Mutating a minibinder against a SnoaL-like domain

The binder covered a stretch of β-sheet and its bordering loops on a SnoaL-like domain-containing protein from Pseudomonadota, a surface where aromatic and aliphatic side chains lay among charged ones. The 63-residue starting design met it mainly with two helices. All structures and binding outcomes here were computed, and none came from an assay.

Target: MDKEEIRKIFSLLLVDHNPEEFFKYCTDDVKFILHPKHVAAGIYDKKSIFNLFEHLAKSFPHWSETIEKIYHDKEERIFITVSRGKSSTIQDLWDVHFLYYNEKNKIYRIEERIDTLHLAEGNIGPRI

Starting design: MTYEEKDEELDRLFRKLLRKASEDEEDGPFSTKMFKEFDKLWDKFDDGDLTEEDLEKFSKKIR

Backbone model:
């Protein structure tokens, strides 16, 4: 798997807001990890992350992200994406994802590290 | 350092790392390594194990 392929795949989620299509490139048990500084911190599976996306859309109206840089650790099979996000209520928010894939080129783990100052002001809380 | 001071320093270092990485090529193994190391610093912070020395060592690597 190369950088241009992962850009297209991850854009299904970040740009097209199409998690069902994105999940076709993931393992069945894929996990999303939102790290503890995030107001919605936790470990999510396909179903629970889908529910979180619905709640996030209310907190960040018209959210969009542009992937600006991609780094690739081929030995550990990790892509690191650096993106810039904005919404109606947030101007310029840096968002970093670590995408782990297996030897079959399926994504099995996604970790998010985000600038939480603006996110906390967006009133995102646990909704499960 | 207090919990809040460590939190603010991590945020400052994160933004500095983002600026430095923007100057790197996309296949930059240095930037890849630094993001992985920063991720570990954040894990230490969450576990209550992050020290001022950890922060100083990382800061020197991204000068």
């Amino acid at each position: 798997m190369d950088k241009e392929e992962i850009r297209k795949i991850f854009s299904l989620l970040l740009v097209d807001h199409n998690p069902e299509e994105f999940f076709k490139y993931c393992t069945d048990d894929v996990k999303f990890i939102l790290h503890p500084k995030h107001v919605a911190a936790g470990i999510y599976d396909k179903k629970s992350i889908f529910n979180l996306f619905e709640h996030l859309a209310k907190s960040f109206p018209h959210w969009s992200e542009t992937i600006e840089k991609i780094y690739h650790d081929k030995e550990e099979r990790i892509f690191i994406t650096v993106s810039r996000g904005k919404s109606s209520t947030i101007q310029d928010l840096w968002d970093v994802h670590f995408l782990y894939y297996n030897e079959k080129n399926k994504i099995y783990r996604i970790e998010e590290r985000i600038d939480t100052l603006h996110l906390a002001e967006g009133n995102i809380g646990p909704r499960i | 350092m207090t919990y809040e001071e460590k939190d603010e320093e991590l945020d400052r270092l994160f933004r500095k790392l983002l600026r430095k990485a923007s100057e790197d090529e996309e296949d930059g193994p240095f930037s890849t390594k630094m993001f992985k190391e920063f991720d570990k610093l954040w894990d230490k912070f969450d576990d209550g194990d992050l020290t001022e020395e950890d922060l100083e060592k990382f800061s020197k690597k991204i000068r």

Each step mutated the parent sequence, meaning the best design up to that point, and was judged against it. Mutated positions belong to the binder.

Step 1. W42Y replaced a helix 2 tryptophan that lay against the target's Lys37 and Arg113. Of the two, parent and variant, neither was the better predicted binder. Tyrosine kept both contacts and hydrogen-bonded to Lys37, so the smaller ring apparently sufficed in this setting.

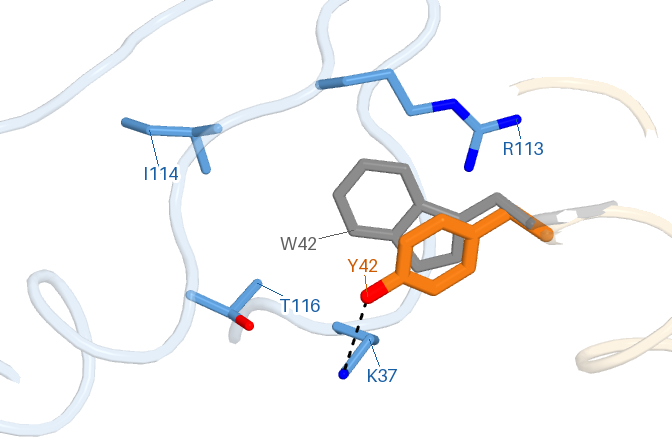
W42Y near target Lys37 and Arg113, with the old side chain gray, the new one orange and target residues blue. Dashes in these pictures mark polar contacts in a single prediction; the description keeps to bonds found in a majority of the models.

Step 2. E26P changed a loop glutamate that grazed the target's Lys3, and W42Q removed the ring lying on Lys37 and Arg113. The variant was predicted to be less able to bind. It could not be placed reliably on the target, so neither mutation could be singled out.

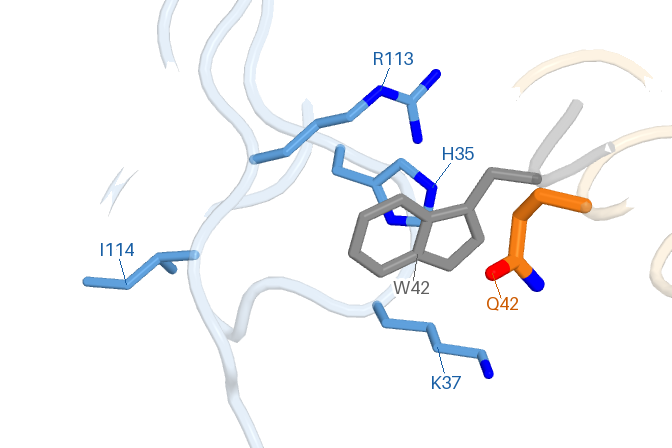
W42Q near target His35, Lys37 and Arg113.

Step 3. S22M replaced a helix 1 serine with a backbone hydrogen bond to the target's Lys69. D39N replaced a helix 2 aspartate that touched Phe98 and paired with Arg113, close to the like-charged Glu111. Introducing both gave a large predicted improvement, and they were carried forward. Met22 packed against Glu68, Lys69 and Trp94, while Asn39 hydrogen-bonded to Glu111 and Arg113. Added packing and relief of repulsion were both plausible causes, and the step did not separate them.

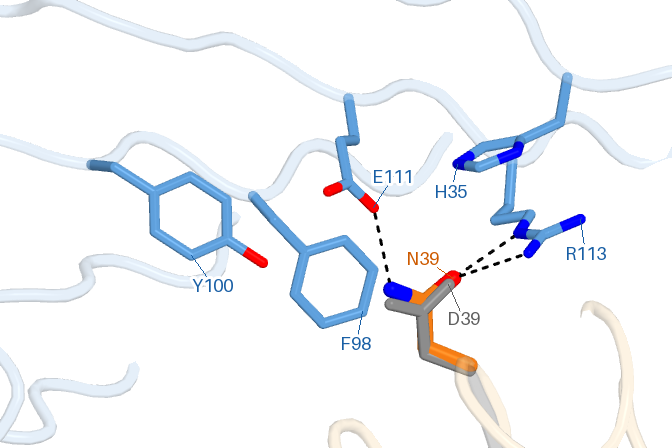
D39N among target Phe98, Glu111 and Arg113.

Step 4. D24E lengthened a loop aspartate with a backbone hydrogen bond to the target's Lys69. This left predicted binding about as it was. Glu24 kept that bond and added one to Tyr71, but the binder's Glu26 lost its links to Lys3 and Arg7, perhaps cancelling the gain.

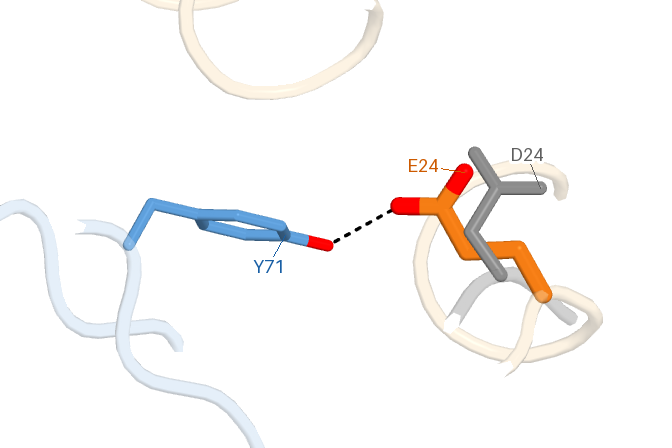
D24E beside target Tyr71.

Step 5. E26P, alone this time, removed a glutamate that now had a backbone hydrogen bond to the target's Lys3 and a salt bridge with Arg7. Of the two, the parent sequence was the better predicted binder. Pro26 met Lys69 and Tyr71 instead, and the binder's Ala21, Asn39 and Trp42 each lost a contact. The rigid proline may have reshaped the loop and shifted the helices.

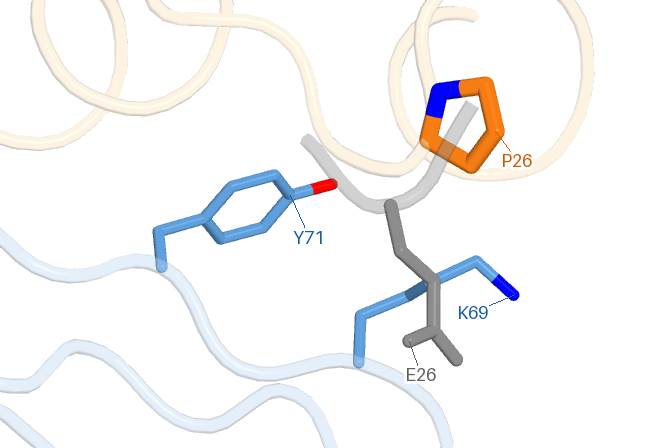
E26P near target Lys69 and Tyr71, with the old binder laid onto the new pose.

Step 6. F35Y added a hydroxyl to a helix 2 ring nestled among the target's Tyr71, Ile80, Val82, Val96 and Phe98. The variant was expected to be less able to bind. Tyr35 touched the same residues without gaining a hydrogen bond, and burying an unpaired polar group there was probably costly.

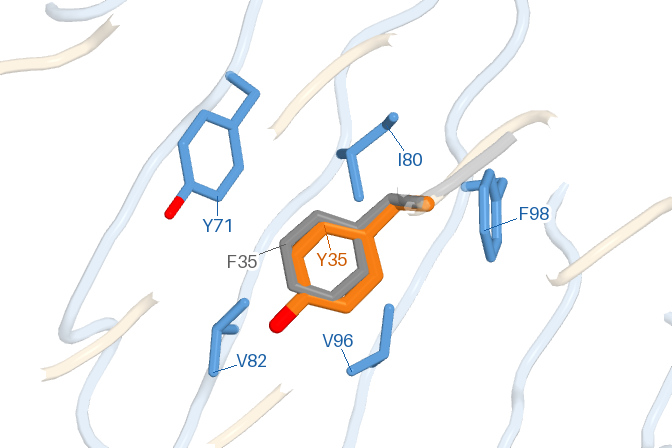
F35Y among target Tyr71, Ile80, Val82, Val96 and Phe98.

Step 7. F14K replaced a helix 1 ring packed against the target's Val96, Arg113, Ile114 and Asp115, and M22R replaced the methionine on Glu68, Lys69 and Trp94. Together they brought a decline in predicted binding. Lys14 made only a hydrogen bond to the Ile114 backbone, and Arg22 merely brushed its neighbors. Lost packing at either position could have been responsible.

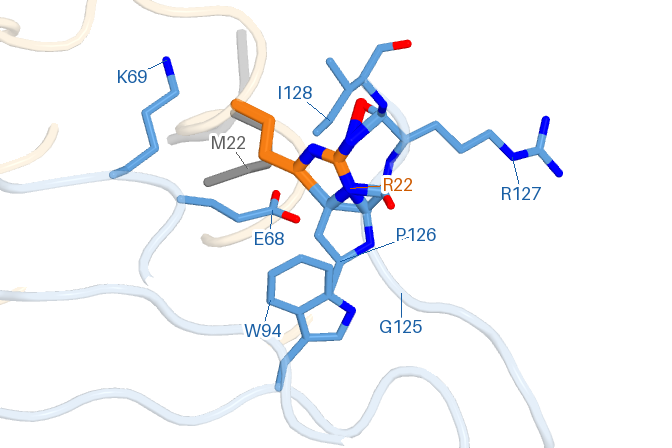
M22R near target Glu68, Lys69 and Trp94.

Step 8. D11Q changed a helix 1 aspartate that by now scarcely reached the target's Lys37 and Leu117. It strengthened predicted binding and joined the parent sequence. Gln11 hydrogen-bonded to Thr116 and packed against Leu117. A longer, neutral side chain probably suited this spot, which also lay near the acidic Asp115.

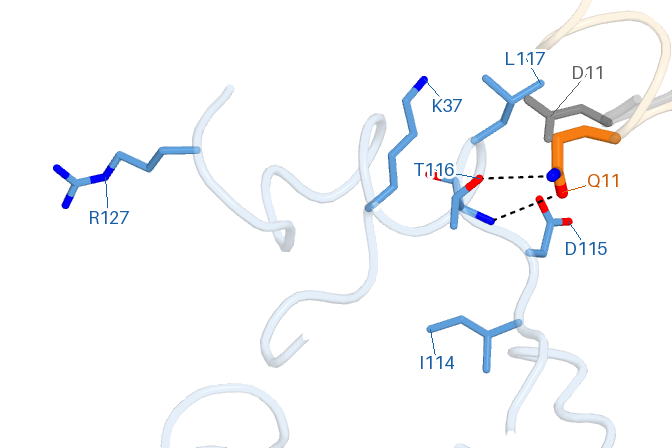
D11Q near target Lys37, Asp115, Thr116 and Leu117.

Step 9. D43W replaced a helix 2 aspartate that paired with the target's Arg113 but sat close to Glu111. Neither parent nor variant was clearly the better predicted binder. Trp43 packed against Ile33, His35 and Glu111 and hydrogen-bonded to the last, which seemingly just repaid the lost salt bridge.

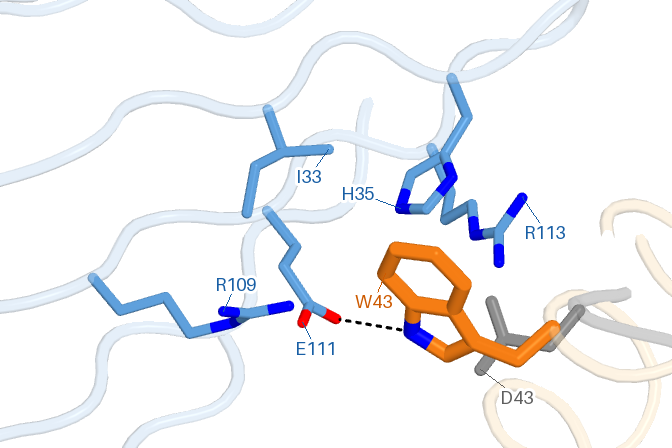
D43W near target Ile33, His35, Glu111 and Arg113.

Step 10. L18K changed a helix 1 leucine resting on the target's Trp94. The variant was predicted to be less able to bind. Lys18 packed against Trp94 and Val96 but found no partner for its charge, a likely penalty in such hydrophobic surroundings.

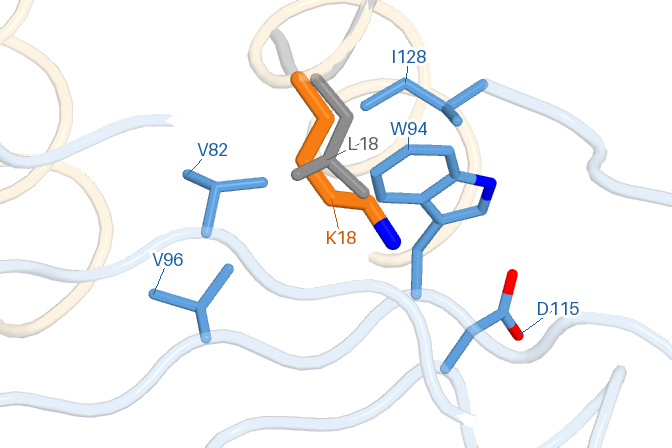
L18K among target Val82, Trp94 and Val96.

Step 11. S31I replaced a helix 2 serine lying against the target's Tyr71. Introducing it improved predicted binding, and it was kept. Ile31 presumably offered that ring more nonpolar surface. The binder's Leu18 and Arg19 also gained contact with Ile128, although its Asp24 and Asp27 lost polar links.

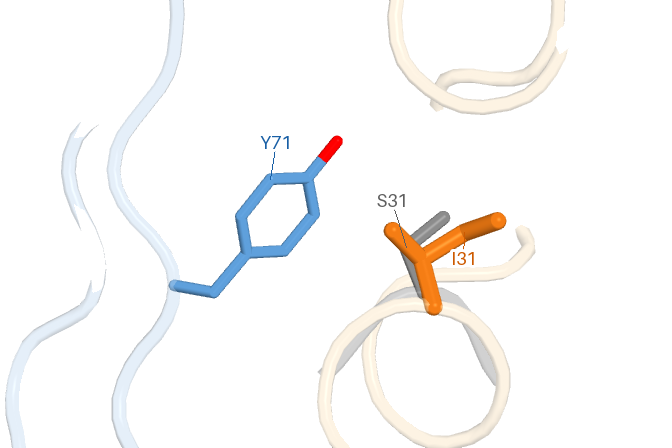
S31I beside target Tyr71.

Step 12. D46E lengthened a helix 2 aspartate that touched the target's Pro36 and formed a salt bridge with Arg113. Predicted binding stayed much the same. Glu46 preserved both interactions and added a hydrogen bond to His35, suggesting that an acid of either length fitted.

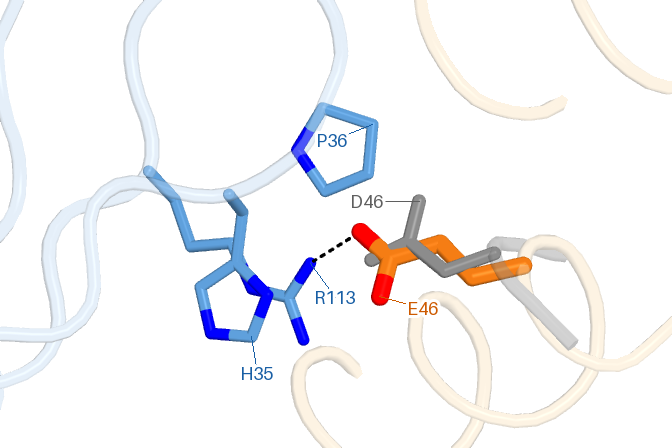
D46E near target His35, Pro36 and Arg113.

Step 13. M22I replaced the methionine spanning the target's Glu68, Lys69, Trp94 and Ile128. Of parent and variant, neither came out ahead in predicted binding. Ile22 packed only against Trp94, hinting that this hydrophobic contact was the one that mattered.

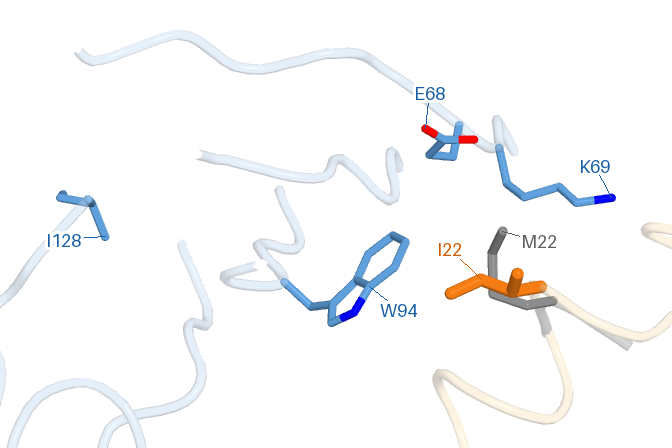
M22I near target Glu68, Lys69, Trp94 and Ile128.

Step 14. L18V shortened the leucine now touching the target's Val82, Trp94 and Ile128, while W42Y changed the ring on Arg113. The variant was expected to bind less well. Val18 reached only Trp94, and Tyr42 added a hydrogen bond to His35. Thinner packing at position 18 was a possible cause, but either mutation could have contributed.

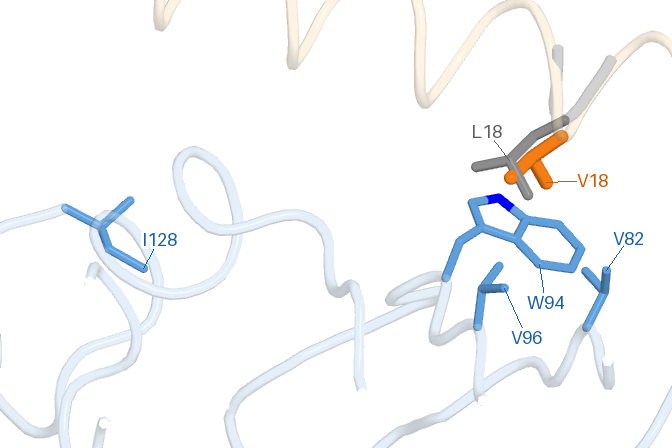
L18V among target Val82, Trp94 and Ile128.

Step 15. A21L enlarged a helix 1 alanine that packed against the target's Tyr71 and made a backbone hydrogen bond to it. D46Q neutralized the aspartate on Pro36 and Arg113. Introducing the pair caused a large decline in predicted binding. Leu21 kept the hydrogen bond but not the packing, Gln46 lost the salt bridge, and the binder's Leu18 and Arg19 left Ile128. Crowding at one position, lost charge at the other, or both might explain it.

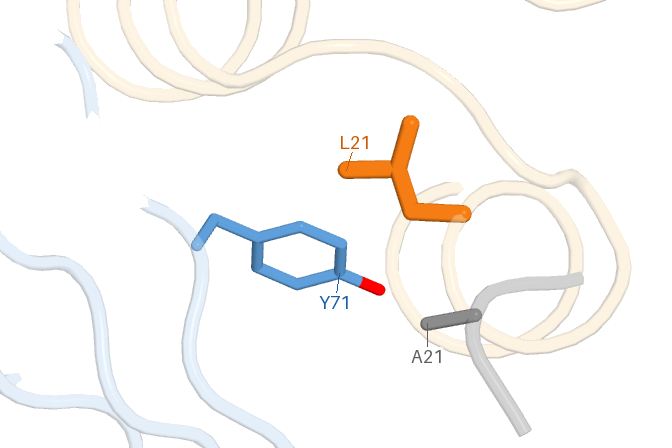
A21L beside target Tyr71.

Step 16. T32I replaced a helix 2 threonine that only skimmed the target's Tyr71, His72, Asp73 and Ile80. It left predicted binding essentially unchanged. Ile32 packed against Tyr71 and Asp73, but the binder's Leu18 lost Ile128, possibly offsetting this.

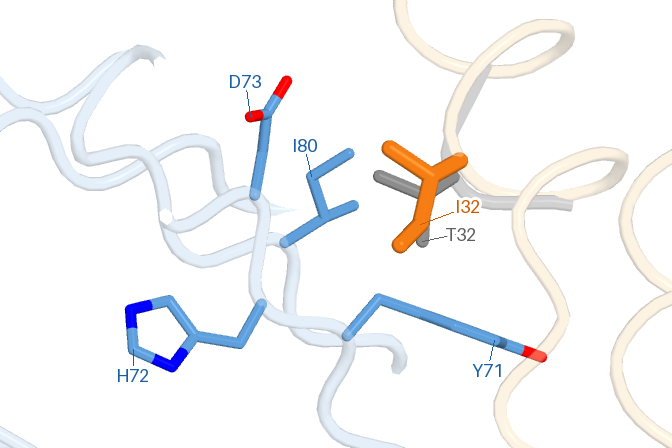
T32I near target Tyr71, His72, Asp73 and Ile80.

Step 17. W42Y was tried alone again, on a parent whose tryptophan packed only against the target's Arg113. Of the two, the parent sequence was the better predicted binder. Tyr42 still touched Arg113 but lacked the Lys37 hydrogen bond seen in step 1, which may have left nothing to compensate for its smaller ring.

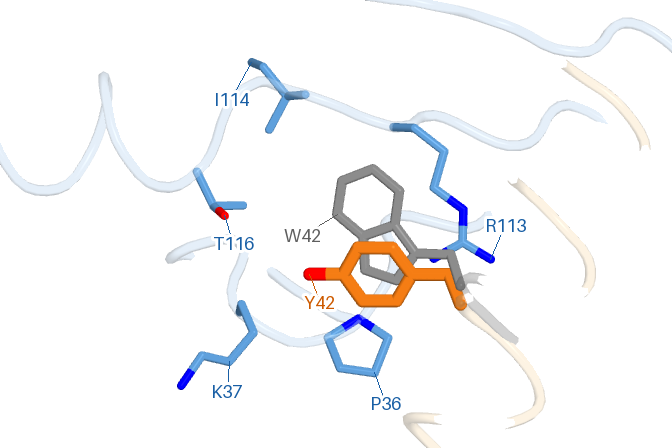
W42Y near target Pro36, Lys37 and Arg113.

Step 18. G28S changed a helix 2 glycine that grazed the target's Tyr71, and W42Y again replaced the ring on Arg113. The variant was predicted to be about as able to bind as the parent. Neither new side chain added contacts, but the binder's Asp24, Glu26 and Asp27 regained links to Lys69, Arg7 and Lys3, respectively. Comparison with step 17 suggested that Ser28 offset the tyrosine, perhaps by repositioning the loop.

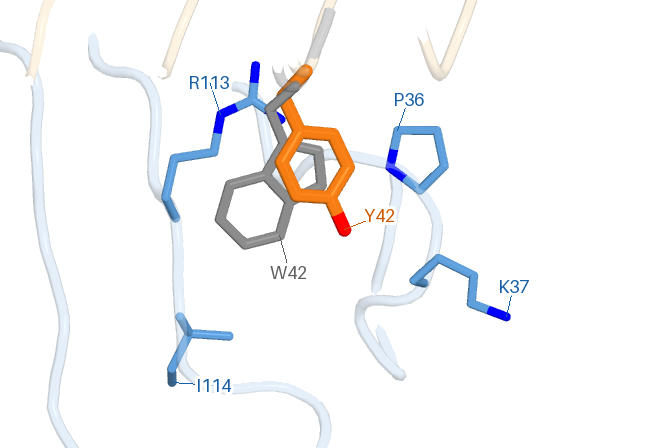
W42Y near target Lys37, Arg113 and Ile114.

The best design came from step 11 and carried D11Q, S22M, S31I and D39N. It was predicted to bind far better than the starting design, with a confidently modelled interface.

Final design: MTYEEKDEELQRLFRKLLRKAMEDEEDGPFITKMFKEFNKLWDKFDDGDLTEEDLEKFSKKIR

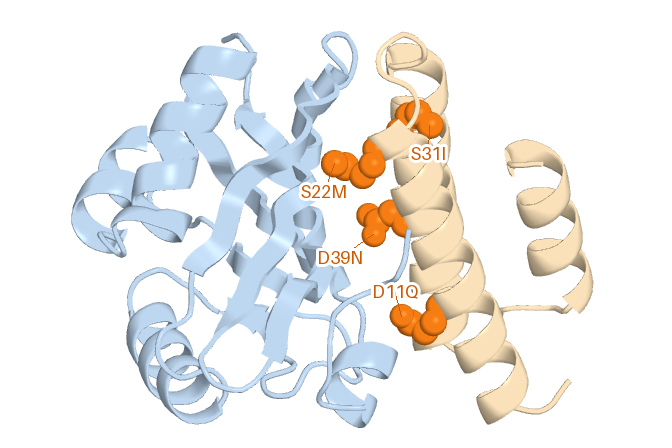
The final complex, with the target pale blue, the binder pale orange and side chains that differ from the start as orange spheres.

The predictions favored a hydrophobic center on the target's sheet: binder Phe35 among Tyr71, Ile80, Val82, Val96 and Phe98, Leu18 and either Met22 or Ile22 on Trp94, and Ile31 on Tyr71. They also favored Gln11 beside the target's Leu117 and Trp42 on its Arg113. Neutral Asn39, bridging Glu111 and Arg113, belonged to the favored design, though its benefit was never separated from that of Met22. Binder position 46 accepted either acid opposite Arg113, and positions 24, 32 and 43 tolerated the replacements tried without gain.

The predictions argued against a hydroxyl on the binder's ring at 35, lysine at 18 and proline at 26, while tyrosine at 42 was at best neutral. The pairs F14K with M22R, L18V with W42Y, and especially A21L with D46Q were also disfavored, making Phe14, Leu18, a small residue at 21 and an acid at 46 the prudent choices.